The starting design was an antibody Fv directed against the HicB-like antitoxin of toxin-antitoxin system domain-containing protein from Ligilactobacillus. Nothing was assayed: all structures and effects on binding were computed.

Target sequence: MEETFVAYPIVITPEKNNEYYQYLVFLPDFGTYCQANSIIEALRVAVKFIRDYALTNELPPMKLELPHSIGEQLVTFVNLEMSN

Starting design: VH: QVQLVESGGGVVRPGRSLRLSCAASGFTFRSSDMNWVRQAPGKGLEWVAYIVAYSSYSYYRDSVKGRFTISRDDSKNTLYLQMNSLRTEDTAVYYCARNLVVRVRDIIIPPAFEVWGLGTTVTVSS VL: DIVMTQSPLSLSVTPGEPASISCRSSQSLVFVYGNSLLDWYLQKPGHSPQLLIYLASNRASGVPDRFSGSGSGTEYTLKISRVEAEDVGVYYCMQMLNNIATFGQGTKLEIK

The two are predicted to dock like this:
């Protein structure tokens, strides 16, 4: 069994006028959005998405570059350990 | 009425530049992911570029990287494609397209091109 | 890039008869929650493409019941249960896994 540590950037955007969620979480390497109601939840849903993605797909290459934030965005890495 | 209208096509010589525009109406443009798709005469569809809402992340087919730039102006509800160093193989009808928004539990999957424009023709010839 | 291969590239169908078009991808298109990122489009002569099927099996708004999609993994099928004259055109499958989209070569459907 081989274990892999991965990291991917996420972009968290506040959604001030949305009645369903407070934050939109974009995962650039996956082309997907997640929804969250807090920054902590944003990190959690991003990690969950990557784990679920890896169940059926090969993970995209890690670029390990953090993009520049725009406006009130928070840009950070999420890190997780994957098992083969 | 949801509508996409392309403009800016024309006839140019190889090595020249063109800028395509796609005017959007009838929907919230700033929150929509957008694409350019082209079709050479008598050929199939070929995806060109994709720009994500809010973050301005953009993605390109390999053959146009470094030459084409997709951009958007949310205040004008307009999508752009700047095409530099044009080649004869860039000759095509260019469509803009808006992604379908599909919510699956806690994620949004933008899988499909739901709304298409009528296209604008670019001809690159000597 | 993920290569999308359609078969057949051309079909001639008698009105009222079924038609089937297959699409094969060079790698799995299965995404989270069991969804496959595979779409079908129809381009009628002289028109822009229109979406028929998204996520492999969901009909887009306004698409008749005679169109259905199925498949998973690397193999997908579009079926037309009873072909009508208005179904003439070129059918394309498309995938957009990992922010890079690719189309199949297209399948031209004609009426006999």
């Amino acid at each position: 069994m081989e274990e892999t540590f991965v990291a991917y950037p996420i972009v968290i955007t506040p959604e001030k006028n949305n009645e369903y969620y407070q934050y939109l979480v974009f995962l650039p390497d996956f082309g997907t959005y997640c929804q969250a109601n807090s920054i902590i939840e944003a990190l959690r849903v991003a990690v969950k998405f990557i784990r679920d993605y890896a169940l059926t797909n090969e993970l995209p290459p890690m670029k390990l570059e953090l993009p520049h934030s725009i406006g009130e965005q928070l840009v950070t890495f999420v890190n997780l350990e994957m098992s083969n | 009425q949801v509508q996409l209208v392309e403009s800016g096509g024309g006839v140019v010589r190889p090595g020249r530049s063109l800028r395509l525009s796609c005017a959007a109406s009838g929907f919230t443009f700033r929150s929509s992911d957008m694409n350019w798709v082209r079709q050479a005469p008598g050929k199939g569809l070929e995806w060109v570029a994709y720009i994500v809402a809010y973050s301005s992340y953009s993605y390109y087919r390999d053959s146009v990287k470094g030459r084409f730039t997709i951009s958007r102006d949310d205040s004008k509800n307009t999508l752009y494609l700047q095409m530099n160093s044009l080649r004869t193989e860039d000759t095509a009808v260019y469509y803009c397209a808006r992604n379908l928004v599909v919510r699956v539990r806690d994620i949004i999957i933008p899988p499909a091109f739901e709304v298409w424009g009528l296209g604008t023709t670019v001809t690159v010839s000597s | 890039d993920i290569v999308m291969t359609q078969s057949p590239l051309s079909l001639s169908v008698t009105p009222g008869e079924p038609a089937s078009i297959s699409c094969r991808s060079s790698q799995s298109l299965v995404f989270v929650y069991g969804n496959s990122l595979l779409d079908w489009y129809l381009q009628k002569p002289g028109h822009s493409p229109q979406l028929l099927i998204y996520l492999a099996s969901n009909r887009a708004s306004g698409v008749p019941d005679r169109f259905s999609g199925s498949g998973s993994g690397t193999e997908y099928t579009l079926k037309i249960s009873r072909v009508e004259a208005e179904d003439v055109g070129v059918y394309y499958c498309m995938q957009m896994l990992n922010n890079i989209a690719t189309f199949g070569q297209g399948t031209k459907l004609e009426i006999k």

Numbering is sequential along each chain, and binder residues are marked VH or VL. The second VH loop covered target Val11, Leu24, Phe26 and Pro28, while the third paired its backbone with the target strand bearing Tyr33 and Gln35. VH Asp33 hydrogen-bonded to target Tyr33, and the first VL loop lay against the target helix around Phe49 and Tyr53. Each trial modified the best design so far, termed the parent.

## Trial 1

Carrying aspartate in place of VH Tyr57 and arginine in place of VL Tyr33, the binder was predicted to bind less well than the parent. The former tyrosine had covered a hydrophobic patch and the latter had hydrogen-bonded to target Lys48. The new charges plausibly suited neither site, but the variant could not be placed reliably.

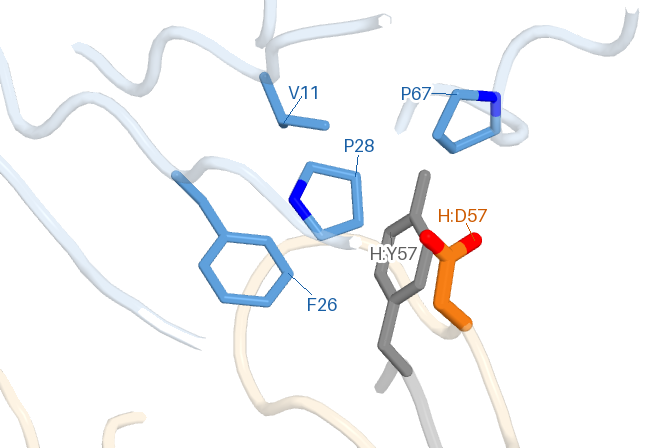
Aspartate (orange) in place of VH Tyr57 (gray), with target Val11, Phe26, Pro28 and Pro67 (blue). Throughout, dashed lines are the polar contacts of just the one model drawn; the discussion ignores those that don't recur across predictions.

## Trial 2

Leucine in place of VH Ile108 was classed as strongly affinity-enhancing in the predictions. It kept the backbone bond and packing with target Tyr33 and also reached target Gln35, perhaps because leucine branches farther from the backbone. VH Asp106 exchanged its backbone bond for a salt bridge to target Lys48, and VH Arg103 bonded to target Gln35. This variant became the parent.

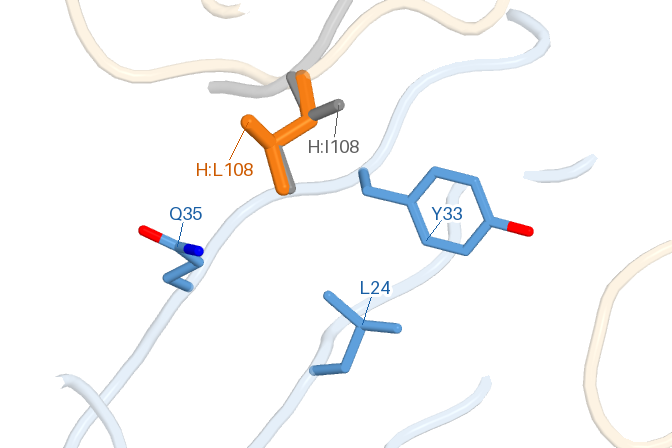
Leucine in place of VH Ile108, with target Leu24, Tyr33 and Gln35.

## Trial 3

Tryptophan in place of VH Val52, with histidine in place of VH Pro110, weakened predicted affinity. Tryptophan added contact with target Val11 and histidine rested against target Tyr33, but VH Tyr57 left target Phe26, suggesting crowding.

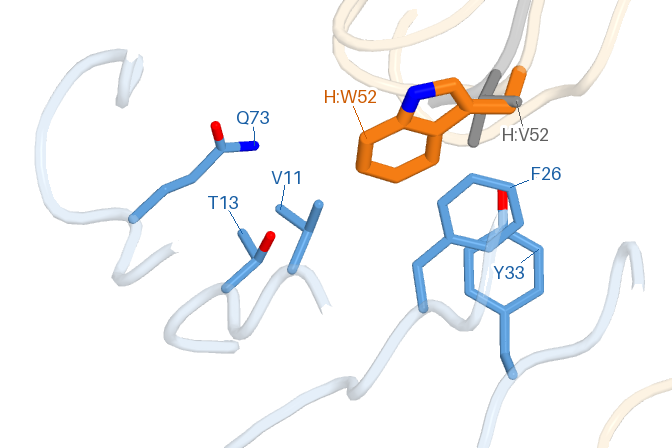
Tryptophan in place of VH Val52, with target Val11, Phe26 and Tyr33.

## Trial 4

Introducing tyrosine in place of VH Arg103 decreased computed affinity. The hydrogen bond to target Gln35 survived, and target Thr32 merely traded contact with VH Ile107 for a bond to VH Leu108, leaving no clear explanation.

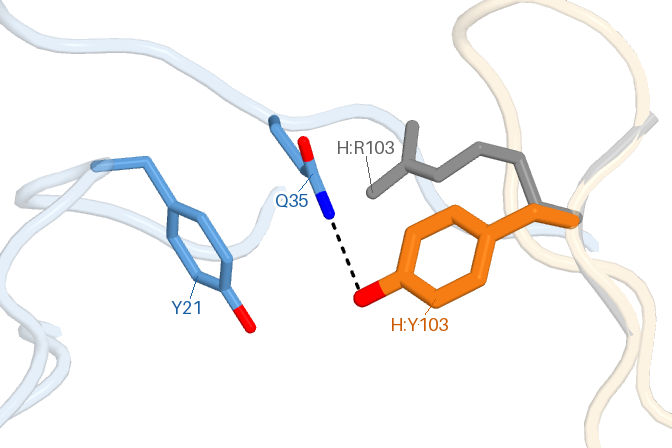
Tyrosine in place of VH Arg103, with target Tyr21 and Gln35.

## Trial 5

With leucine in place of VH Tyr57 and methionine in place of VH Pro110, the target was expected to be held about equally tightly. Leucine retained target Phe26, Pro28 and Pro67 but not Val11, while methionine met target Tyr33. Gains may have offset losses, and the parent was kept.

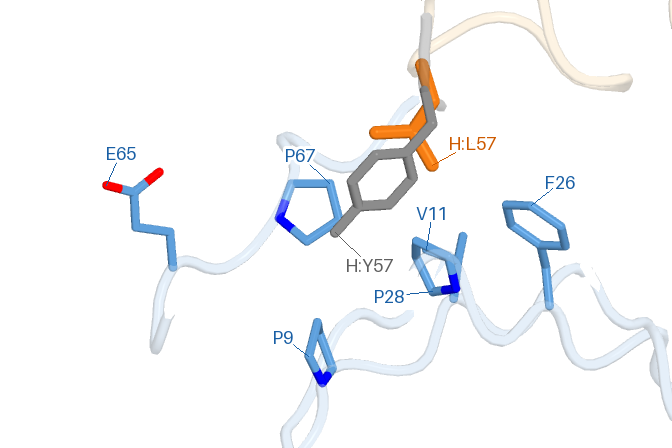
Leucine in place of VH Tyr57, with target Val11, Phe26, Pro28 and Pro67.

## Trial 6

For the variant with tyrosine in place of VH Asp33 and glutamine in place of VH Arg103, modelled binding deteriorated sharply. Their respective hydrogen bonds to target Tyr33 and Gln35 disappeared, and the new ring's contact with target Phe26 apparently did not compensate.

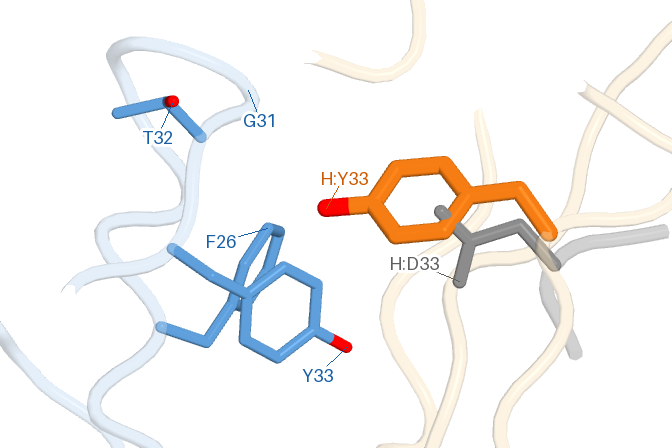
Tyrosine in place of VH Asp33, with target Phe26 and Tyr33.

## Trial 7

Carrying lysine in place of VH Arg103 and arginine in place of VL Met96, the binder was impaired in predicted binding. Lysine only grazed target Gln35, losing the hydrogen bond, and neither residue at VL 96 engaged the target steadily. Responsibility could not be assigned.

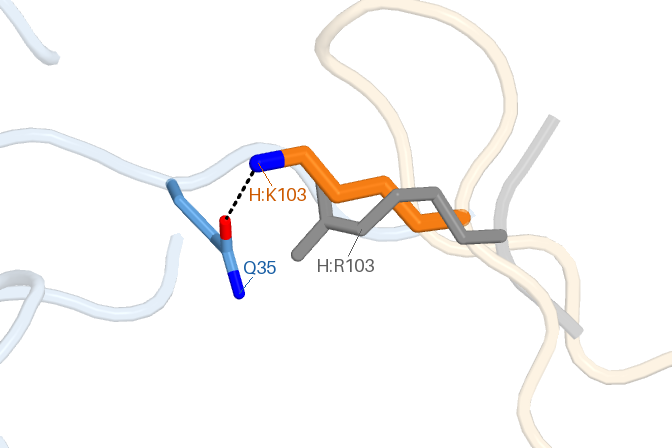
Lysine in place of VH Arg103, with target Gln35.

## Trial 8

Tryptophan in place of both VH Arg103 and VL Val32, with leucine in place of VL Phe31, was computed to be strongly affinity-reducing. No dependable binding mode emerged. Both original VL residues had rested on target Phe49 and Tyr53, a fit the new shapes may have spoiled.

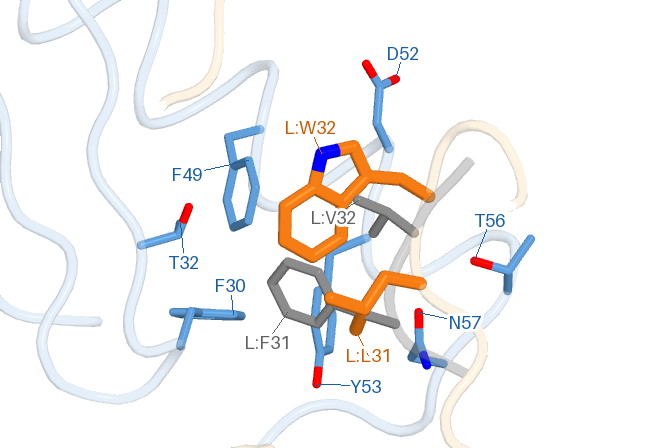
Tryptophan and leucine in place of VL Val32 and Phe31, with target Phe49 and Tyr53.

## Trial 9

Alanine in place of VH Ser56, with lysine in place of VH Arg103, improved predicted affinity. Whereas serine had only skimmed the surface, alanine settled against target Val11 and Phe26, and the VH Ala53 backbone bonded to target Tyr33. Lysine again lost the bond to target Gln35, so hydrophobic packing was the likelier cause, although alanine was not tested alone. Both substitutions were carried forward.

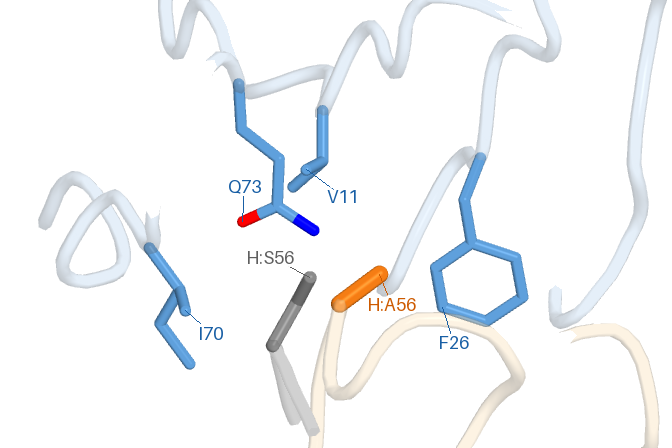
Alanine in place of VH Ser56, with target Val11 and Phe26.

## Trial 10

Introducing threonine in place of VH Leu100 and arginine in place of VH Val101 decreased modelled affinity. Arginine gained packing and a hydrogen bond with target Tyr33, but VH Tyr59 left target Phe26. VH 100 had no stable contact before or after, so any effect there was presumably indirect.

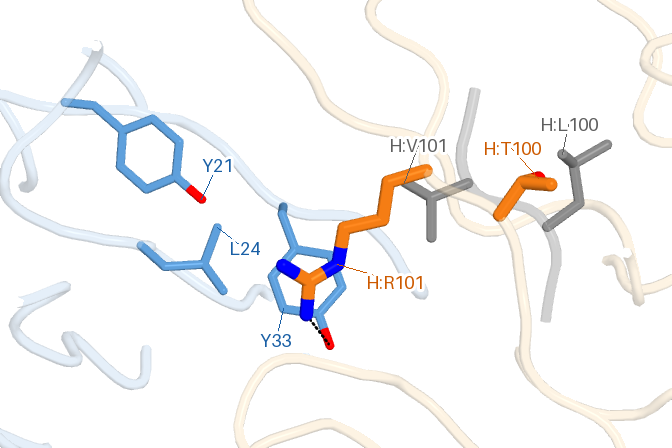
Threonine and arginine in place of VH Leu100 and Val101, with target Leu24 and Tyr33.

## Trial 11

With glycine in place of VL Asn98, the target was expected to be held about as tightly as before. Only a glancing contact with target Asp29 disappeared, and the parent was retained.

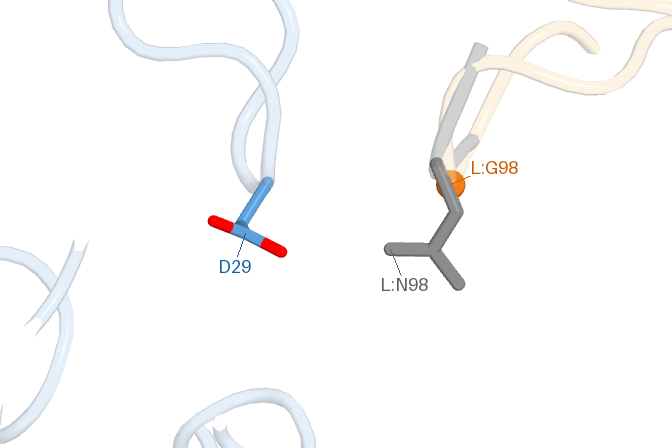
Glycine in place of VL Asn98, with target Asp29.

## Trial 12

For glutamate in place of VH Asp106 with aspartate in place of VL Asn99, predicted binding deteriorated greatly. Glutamate exchanged the salt bridge to target Lys48 for a backbone bond to target Gln35, suggesting that length mattered as well as charge. Aspartate bonded to the target backbone at Gly31 instead of Pro28.

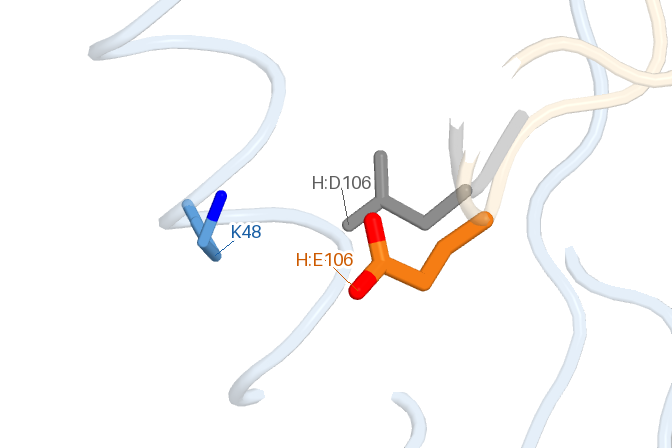
Glutamate in place of VH Asp106, with target Lys48.

## Trial 13

Carrying glutamine in place of VH Ala56, tyrosine in place of VH Leu108 and threonine in place of VL Val30, the binder was severely impaired in computed binding. Glutamine abandoned target Val11 and Phe26, tyrosine lost packing with target Tyr33, and threonine stayed peripheral. New hydrogen bonds to target His68 and Gln35 seemed poor compensation.

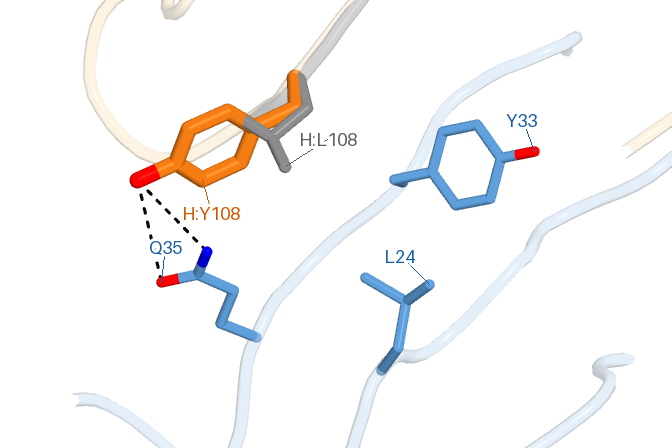
Tyrosine in place of VH Leu108, with target Tyr33 and Gln35.

## Trial 14

Lysine in place of VH Tyr54, with histidine in place of VH Ile107, was predicted to be strongly affinity-reducing. Lysine formed a salt bridge with target Glu15 but surrendered the ring's coverage of target Thr13 and Leu24. Histidine still met target Phe49, perhaps too polar a partner for it.

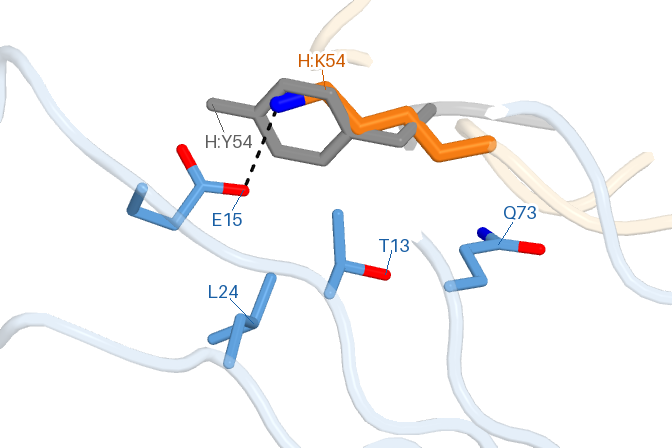
Lysine in place of VH Tyr54, with target Thr13, Glu15 and Leu24.

## Trial 15

Glycine in place of VH Ser55, with glutamine in place of VH Leu108, weakened modelled affinity. Glutamine kept the backbone pairing and bonded to target Gln35, but lost packing with target Tyr33. Glycine may have loosened its loop, since neighbouring VH Tyr54 lost contacts with target Leu24 and Gln73.

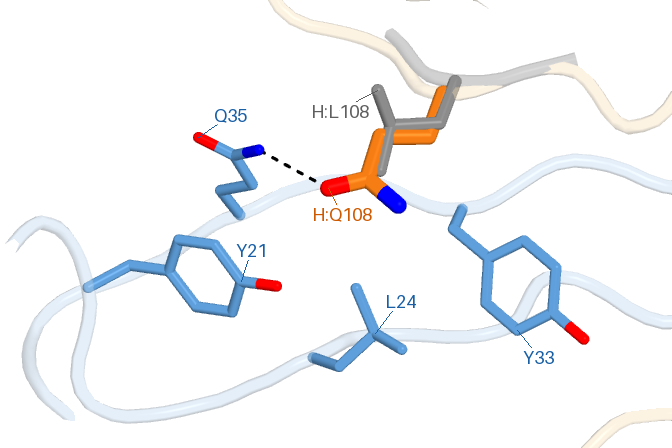
Glutamine in place of VH Leu108, with target Tyr33 and Gln35.

## Trial 16

Introducing glutamine in place of VH Ser55, isoleucine in place of VH Tyr59 and serine in place of VL Phe31 greatly decreased predicted affinity. The complex was too uncertain to interpret, but the lost rings had covered target Phe26 and Phe49 respectively, so separate hydrophobic patches probably suffered together.

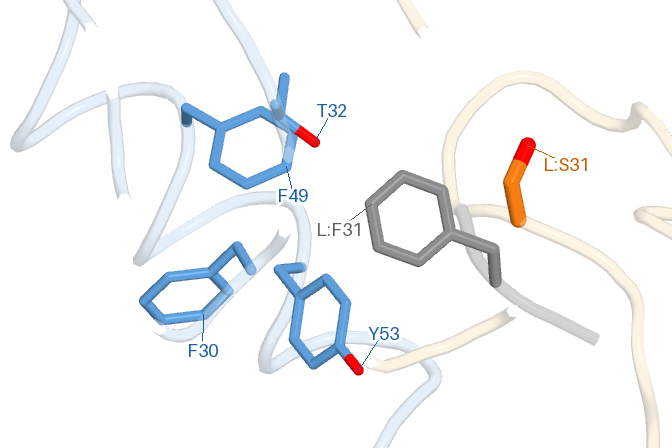
Serine in place of VL Phe31, with target Thr32, Phe49 and Tyr53.

## Trial 17

With glutamate in place of VH Pro110, threonine in place of VL Val30 and tyrosine in place of VL Phe31, the target was expected to be held far more weakly. Tyrosine added hydrogen bonds and glutamate lay against target Tyr33, while the second VH loop lost hydrophobic contacts. Burying polar groups may have cost more than the bonds returned.

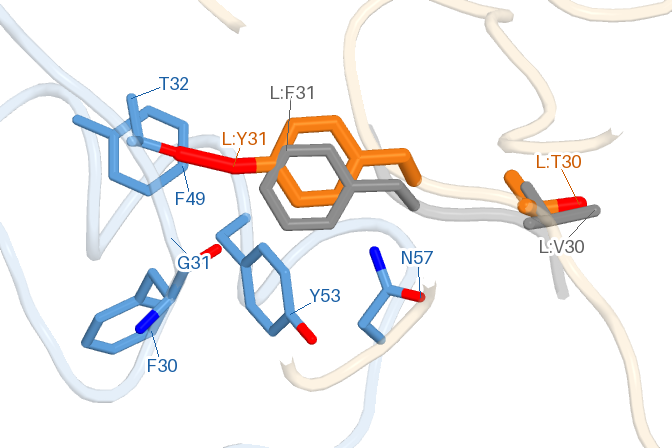
Tyrosine and threonine in place of VL Phe31 and Val30, with target Thr32, Phe49 and Asn57.

## Trial 18

For serine in place of VH Arg30, arginine in place of VH Val101 and leucine in place of VH Pro111, predicted binding improved. Arginine engaged target Tyr33, which valine had not, while the other positions remained without stable contacts. Because the same arginine accompanied a loss in trial 10, its context apparently mattered. All three substitutions were kept.

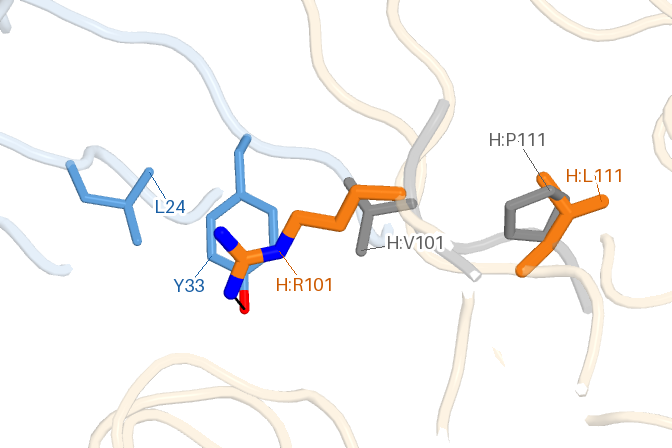
Arginine and leucine in place of VH Val101 and Pro111, with target Leu24 and Tyr33.

## The resulting design

The best design came from trial 18 and carried VH Ser30, Ala56, Arg101, Lys103, Leu108 and Leu111, with VL unchanged. Its interface was modelled confidently, and its predicted binding far exceeded that of the starting design.

Final design: VH: QVQLVESGGGVVRPGRSLRLSCAASGFTFSSSDMNWVRQAPGKGLEWVAYIVAYSAYSYYRDSVKGRFTISRDDSKNTLYLQMNSLRTEDTAVYYCARNLRVKVRDILIPLAFEVWGLGTTVTVSS VL: DIVMTQSPLSLSVTPGEPASISCRSSQSLVFVYGNSLLDWYLQKPGHSPQLLIYLASNRASGVPDRFSGSGSGTEYTLKISRVEAEDVGVYYCMQMLNNIATFGQGTKLEIK

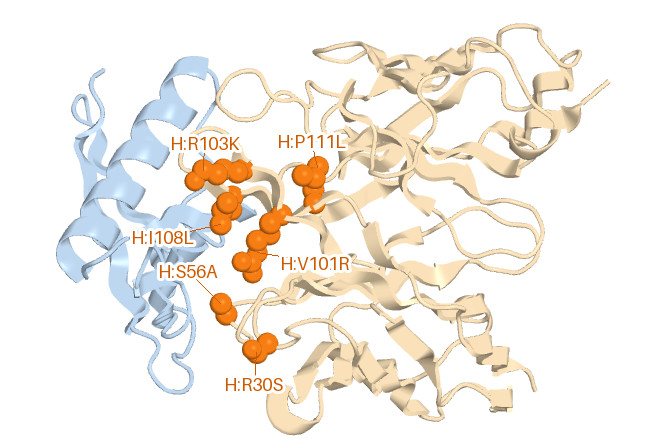
The final complex, with the target pale blue, the binder pale orange and the substituted side chains as orange spheres.

The predictions favored a binder that surrounded target Tyr33, with hydrogen bonds from VH Asp33 and Arg101 and with backbone pairing and aliphatic packing from VH Leu108, the only gain isolated by a single substitution. The target surface around Val11, Leu24 and Phe26 suited aromatic rings at VH 54 and 59, small nonpolar residues at VH 52 and 56, and a sizeable hydrophobic residue at VH 57. The target helix suited hydrophobic VH Ile107, VL Phe31 and VL Val32 against its Phe49, and the short acidic VH Asp106 opposite its Lys48.

Although the evidence came mostly from combined substitutions, the predictions disfavored enlarging the small nonpolar residues, placing charges on hydrophobic patches, and trading close packing for additional hydrogen bonds.